Engineer: The target is a DUF192 domain-containing protein from Bacillota: MKIRNISKSNVLVKNGMLADNFFTRFKGLMGKKELKKGEALCIKPCKGIHTFFMRFNIDAVFINKKGKVCKIIKNLRPWKIAPYVKEAEMVIELPKGAVDEFMIEIGDKIVFRNL

The starting antibody Fv, numbered sequentially along each chain, is: VH: QVQLPESGPRLVKPSETLSLTCSVSGESSSGSIYLYTWIRQHPGKGLEWIGNIDDFGTTDYSPSLKTRLTISIDTSKNQFYLRLNSATAADTAVYYCARTEFSFGGRIPDVTPDAVWGQGTTVTVSS VL: DIVMTQSPLSLPVTPGEPASISCRSSQSDDNDDYYDVYDWYLQKPGQSPQLLIYLISNRASGVPDRFSGSGSGTYFTLKISRVEAEDVGVYYCMQIGGDLTTFGQGTKVEIK

Predicted starting complex, target first:
């Protein structure tokens, strides 16, 4: 799955994974050693996340029903809880630094492409 | 009922290695992730976290003990272990093992921990 | 290093009266985007510790509703609305802040 930020005219994610069932949504990135550049985990439906049992920091981008960025958390460390964001429908978990690299901002329009 | 007996030598000589085993009764739910923890309590004092290991093999150690400390797990035996090298009288304490089950509900980030502790074992470091 | 400071360290109580224990962390990621794990444990006389409150305000299984937790940032409180004789013991707060776990020094609750 590819993910584009059309507000910034860039390809945010080349190899996105979708977590849309109970096991994939709760397992997430637990126990993984890293996310490589161009990788991401998309969690849907989702309004909040945790980083329990993670081994690395992430950037988290919350997307509303209109496909727009409604919250950004940079450099989120393991063993944290990000509480519900009322308007969020999906969360994209990205490698640390991706928000700055791809200039992601509140209000940006995100589009998902099935290959 | 989950039980966590601690076992190992109750008397350790100074400079020797303090070694303990925690035996965990029964296997557990496939929908849960487990954290295996060592804690100690010095005479008349509070709880001190030593370190932990999880189902993924990741360890975290107390900074004050890190240079002497190894925690490991053998899932085939349902046991996890504490090794504390170069023991001193300051290591005299009651040692607890604990297993925390993390159950994840149908709604993220909902998580329910359930911690079960062993009964504790007294280890004395003395010549 | 994280230091968890409890107050008071000794708390004599009269049965039927409320009680309150506070805990302060020397550091946390202070913002409204996320928070650390904060828990409370009770060690009754002659027993192993047991989980009482998890994630600031959630009662563990089997814990009576007279126990409640609250707090934000670096300051957290455990309250007992009406103390019972079975509530005696040492109460510990605990924080998981990334790769470190830290207990408070304990609050001894006893009947006066």
């Amino acid at each position: 799955m590819k993910i584009r930020n059309i507000s910034k005219s860039n390809v945010l994610v080349k190899n996105g994974m979708l977590a849309d069932n109970f096991f994939t949504r709760f397992k997430g990135l637990m126990g993984k050693k890293e996310l490589k550049k161009g990788e991401a985990l998309c969690i849907k439906p989702c309004k909040g996340i945790h980083t329990f049992f993670m081994r690395f920091n992430i950037d988290a981008v919350f997307i509303n029903k209109k496909g727009k960025v409604c919250k950004i958390i940079k450099n989120l460390r393991p063993w944290k809880i990000a509480p519900y964001v009322k308007e969020a429908e999906m969360v994209i978990e990205l490698p640390k630094g991706a928000v700055d690299e791809f200039m992601i901002e509140i209000g940006d329009k995100i589009v998902f492409r099935n290959l | 009922q989950v039980q966590l007996p601690e076992s190992g030598p109750r008397l350790v000589k100074p400079s020797e290695t303090l070694s303990l085993t925690c035996s965990v009764s029964g296997e557990s739910s496939s929908g849960s992730i487990y954290l295996y923890t060592w804690i100690r309590q010095h005479p008349g004092k509070g709880l001190e976290w030593i370190g932990n290991i999880d189902d993924f093999g990741t360890t975290d150690y107390s900074p004050s003990l890190k240079t002497r400390l190894t925690i490991s797990i053998d899932t085939s035996k349902n046991q996890f272990y504490l090794r504390l090298n170069s023991a001193t009288a300051a290591d005299t304490a009651v040692y607890y093992c604990a297993r925390t089950e993390f159950s994840f509900g149908g709604r993220i980030p909902d998580v329910t921990p359930d911690a079960v502790w062993g009964q504790g074992t007294t280890v004395t470091v003395s010549s | 290093d994280i230091v968890m400071t409890q107050s008071p360290l000794s708390l004599p109580v009269t049965p039927g009266e409320p009680a309150s224990i506070s805990c302060r962390s020397s550091q946390s990621d202070d913002n409204d985007d996320y928070y650390d794990v904060y828990d409370w444990y009770l060690q009754k006389p002659g027993q192993s510790p047991q989980l009482l409150i998890y994630l600031i305000s959630n009662r563990a299984s089997g814990v009576p509703d007279r126990f409640s937790g609250s707090g934000s940032g670096t300051y957290f409180t455990l309250k007992i609305s009406r103390v019972e004789a079975e509530d005696v013991g040492v109460y510990y707060c605990m924080q998981i802040g990334g790769d470190l776990t830290t207990f408070g020094q304990g609050t001894k609750v006893e009947i006066k």

Analyst: Every structure and outcome here is predicted; nothing comes from measurement.

Engineer: Do VH G31W and VH R107W undermine what the starting baseline does well?

Analyst: No, predicted binding keeps pace, and the baseline stays. In CDR-H1, Trp31 lies against target Phe22 and Phe23, where glycine only grazed Phe23. In CDR-H3, position 107 trades target Tyr84 for Pro45, and VH Ile108 loses its backbone hydrogen bond to Tyr84. Gains and losses may cancel.

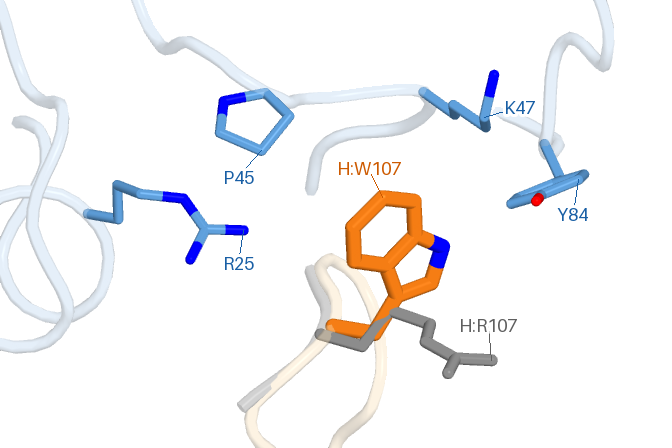
VH R107W near target Arg25, Pro45, Lys47 and Tyr84, with the old side chain gray, the new one orange and the target blue. In every panel, a dashed line is a polar contact in that particular model; the description keeps to bonds found in a majority of the models.

Engineer: Is the mutant with VH I33V and VL Y35I worse at binding than the baseline?

Analyst: No, it's predicted to be better and becomes the baseline. VH Val33 keeps target Met30 and Phe53 and adds Phe26. In CDR-L1, Ile35 stops packing against target Ile81 but retains the backbone hydrogen bond to it and the contact with Pro83. Smaller hydrophobic side chains may fit more comfortably, though neither swap can be credited alone.

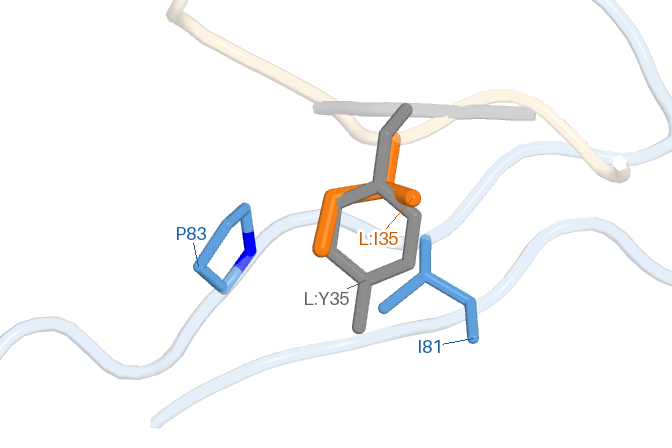
VL Y35I beside target Ile81 and Pro83.

Engineer: Do VH F104N and VL D29Y make it worse at binding the target?

Analyst: Yes, far worse in prediction, with no reliable bound structure. VH Phe104 nestles among target Phe26, Met30, His50 and Phe53, a largely hydrophobic patch ill suited to asparagine. VL Asp29 forms a salt bridge with target Arg77, which tyrosine cannot. Either loss could be responsible.

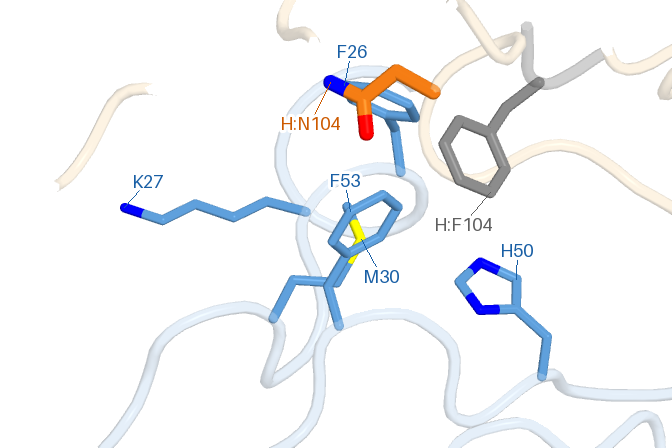
VH F104N, laid onto the baseline pose, with target Phe26, Lys27, Met30, His50 and Phe53.

Engineer: In short, what is the expected effect of VH Y34F and VH P109V?

Analyst: They are expected to diminish binding. Position 34 only brushes target Phe53 either way. Val109 keeps proline's contacts with target Gly48, Ile49 and Ile81 but loses His50 and Tyr84. Proline's ring may hold CDR-H3 in a useful shape, although the missing tyrosine hydroxyl could also matter.

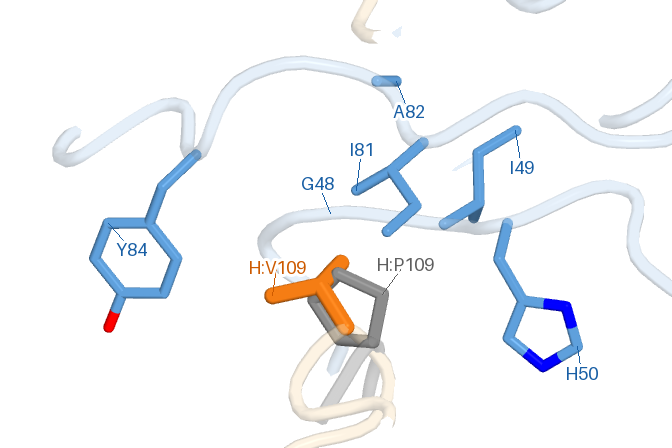
VH P109V with target Gly48, Ile49, His50, Ile81, Ala82 and Tyr84.

Engineer: What do VH V33M and VL V37Y do to binding?

Analyst: They weaken predicted binding. Met33 reaches the same target residues as valine, while Tyr37 keeps target Phe52 but loses Trp79. VH Phe56 also slips off target Phe53, and a new salt bridge from VH Asp60 to target Arg55 doesn't rescue the mutant. The larger side chains may disturb the fit.

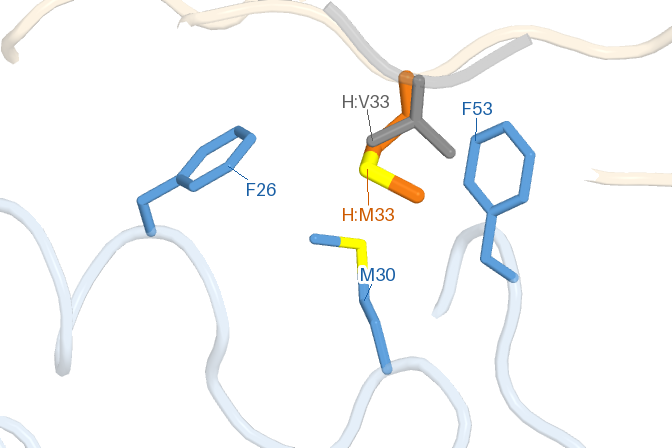
VH V33M against target Phe26, Met30 and Phe53.

Engineer: Do VH F56Y and VL I35W undermine the baseline?

Analyst: Yes, predicted binding falls. In CDR-H2, Tyr56 keeps target Met30, Gly31 and Phe53 and adds a backbone hydrogen bond to Arg55. VL Trp35 preserves isoleucine's contacts. Elsewhere, VH Pro109 loses target Ile49 and VL Val37 loses Trp79, but other contacts appear, so the cause is unclear.

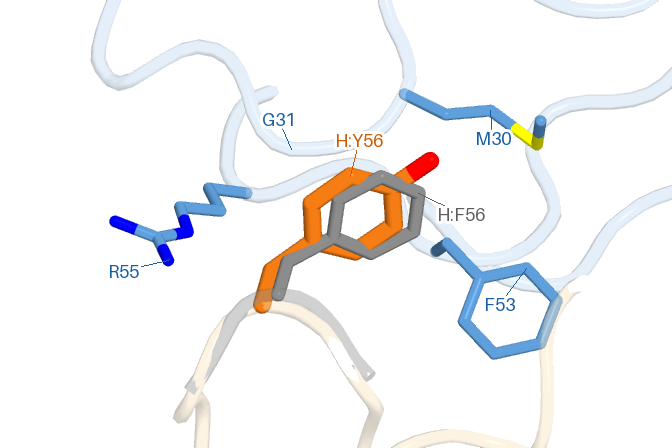
VH F56Y with target Met30, Gly31, Phe53 and Arg55.

Engineer: Is the mutant with VH F56L and VH G105Y worse than the baseline?

Analyst: Yes, it's predicted to bind far worse. Leu56 loses target Phe53 and only skims Met30 and Gly31, suggesting that the aromatic ring's reach matters. Position 105 has no lasting target contact as either residue, though replacing glycine could strain CDR-H3.

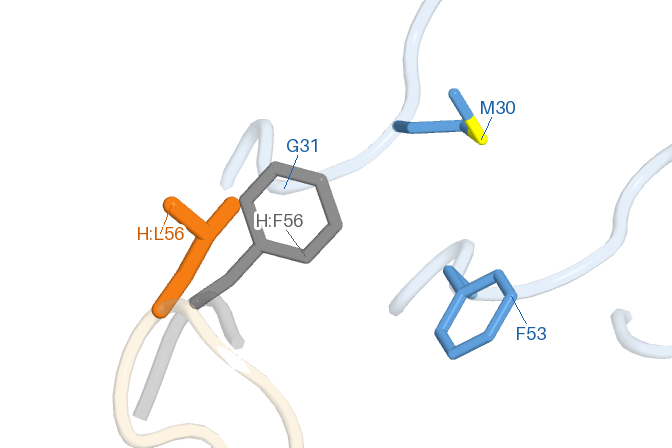
VH F56L near target Met30, Gly31 and Phe53.

Engineer: Do VH S32T and VH G106E make it worse at binding the target?

Analyst: No, predicted binding is better, and this becomes the baseline. Position 32 makes no consistent target contact before or after. Gly106 only grazed target Arg25, whereas Glu106 rests against Phe22, presumably through its nonpolar stem. VH Ile108 gains target Ile49, while VL Val37 loses Trp79. The added packing may help, but the swaps' shares are unknown.

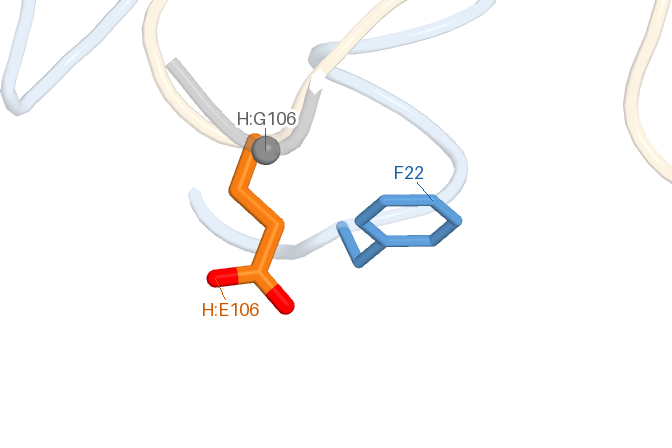
VH G106E beside target Phe22.

Engineer: Briefly, what should I expect from VL D36S and VL G97R?

Analyst: Sharply diminished predicted binding, without a trustworthy pose. VL Asp36 packs against target Lys80 and forms a salt bridge with it, which neutral serine cannot. In CDR-L3, Gly97 just touches target Trp79, and arginine would bring bulk and positive charge to an already basic loop. Both could hurt.

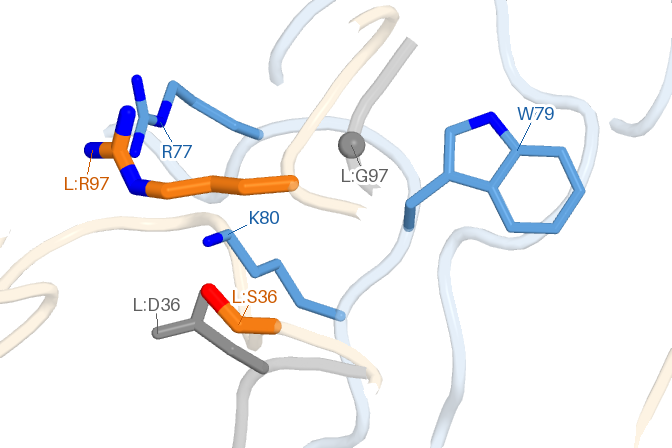
VL D36S and G97R, laid onto the baseline pose, with target Arg77, Trp79 and Lys80.

Engineer: What do VH R107V and VL D29R do to binding?

Analyst: They greatly weaken it in prediction, and no convincing complex emerges. VH Arg107 lies against target Tyr84, which short valine may not reach. VL Arg29 would put a positive charge where aspartate pairs with target Arg77. Repulsion is plausible, though the swap isn't tested alone.

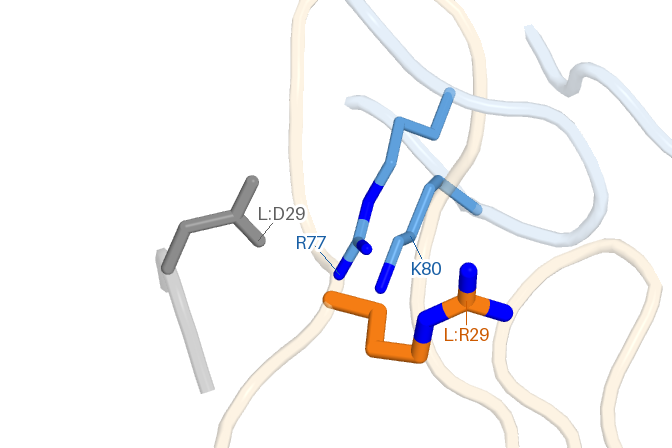
VL D29R, laid onto the baseline pose, near target Arg77 and Lys80.

Engineer: Do VH G31Q and VH F56L undermine the baseline?

Analyst: Yes, binding is predicted to be worse. Gln31 settles against target Phe22, where glycine only brushed Phe26. Leu56 holds target Met30 and Gly31 but again misses Phe53, and VH Phe104 loses Met30. Both Leu56 mutants fall behind, which suggests that this position needs its ring.

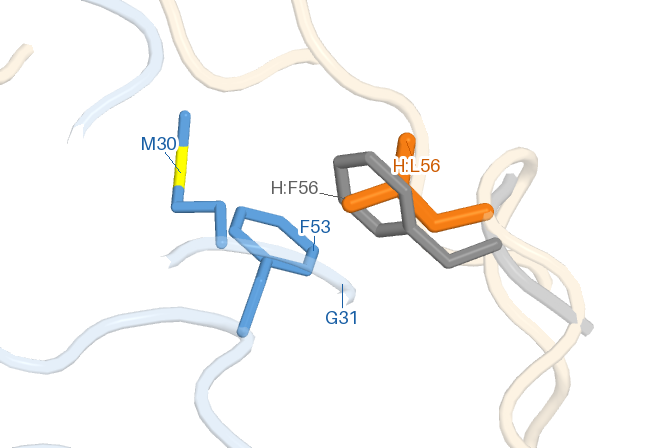
VH F56L with target Met30, Gly31 and Phe53.

Engineer: Is the mutant with VH V33I and VL I35Y worse than the baseline?

Analyst: Yes, it's predicted to be worse. These swaps restore the starting residues. VH Ile33 touches the same target residues as valine, and VL Tyr35 regains packing against target Ile81. The contacts don't explain the drop, but the valine and isoleucine pair now wins in both backgrounds.

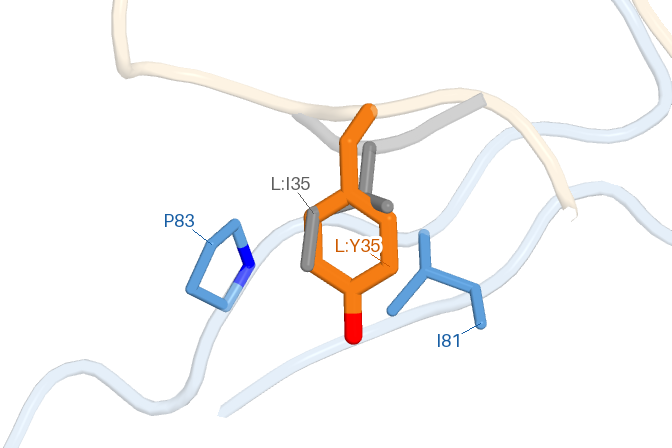
VL I35Y beside target Ile81 and Pro83.

Engineer: Do VH F102L and VL Y34R make it worse at binding the target?

Analyst: Yes, far worse by prediction, with no dependable pose. VH Phe102 sits among target Phe52, Phe53 and Trp79, an aromatic cluster that leucine may fill poorly. VL Tyr34 lies against target Leu76 and Lys80, where arginine would remove a ring and add positive charge near the lysine.

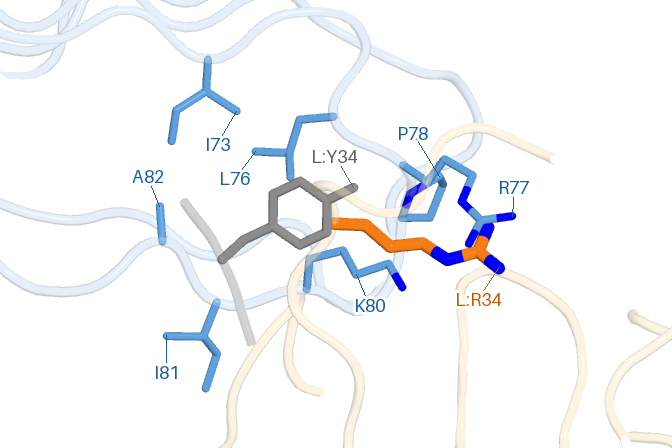
VL Y34R, laid onto the baseline pose, with target Ile73, Leu76, Arg77, Pro78, Lys80, Ile81 and Ala82.

Engineer: What is the expected effect of VH V33W and VL G98Y?

Analyst: They are expected to diminish binding greatly, leaving no credible bound arrangement. VH Val33 fits against target Phe26, Met30 and Phe53, while VL Gly98 only skims target Trp79. Large rings could crowd either site.

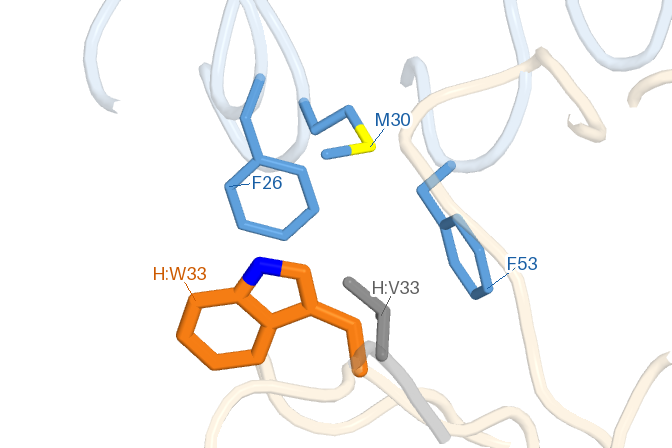
VH V33W, laid onto the baseline pose, against target Phe26, Met30 and Phe53.

Engineer: Which design is best overall?

Analyst: The one carrying VH S32T, I33V and G106E with VL Y35I. It has a confidently modelled interface and is predicted to bind far better than the start: VH: QVQLPESGPRLVKPSETLSLTCSVSGESSSGTVYLYTWIRQHPGKGLEWIGNIDDFGTTDYSPSLKTRLTISIDTSKNQFYLRLNSATAADTAVYYCARTEFSFGERIPDVTPDAVWGQGTTVTVSS VL: DIVMTQSPLSLPVTPGEPASISCRSSQSDDNDDYIDVYDWYLQKPGQSPQLLIYLISNRASGVPDRFSGSGSGTYFTLKISRVEAEDVGVYYCMQIGGDLTTFGQGTKVEIK

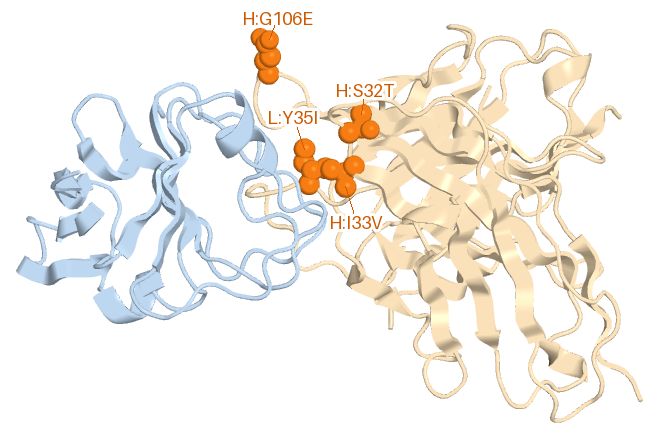
The final complex, with the target pale blue, the binder pale orange and side chains that differ from the start as orange spheres.

Engineer: What does this target want from a binder?

Analyst: Since the swaps come in pairs, each preference is an inference. The predictions favor phenylalanines at VH 56, 102 and 104, covering the target's hydrophobic surface of Phe26, Met30, Phe52, Phe53 and Trp79. They favor compact valine at VH 33, and proline at VH 109 against target Gly48, Ile49, His50 and Ile81. VH Glu106, alongside Thr32, adds contact with target Phe22.

In CDR-L1, they favor aspartates at VL 29 and 36, facing target Arg77 and Lys80; VL Asp33, never swapped, pairs with target Lys71. Tyrosine suits VL 34, and isoleucine suits VL 35, whose backbone bonds to target Ile81.

They disfavor removing those rings or acidic groups, putting arginine near the target's basic loop, and adding bulk at VH 33 or VL 35, 37, 97 and 98.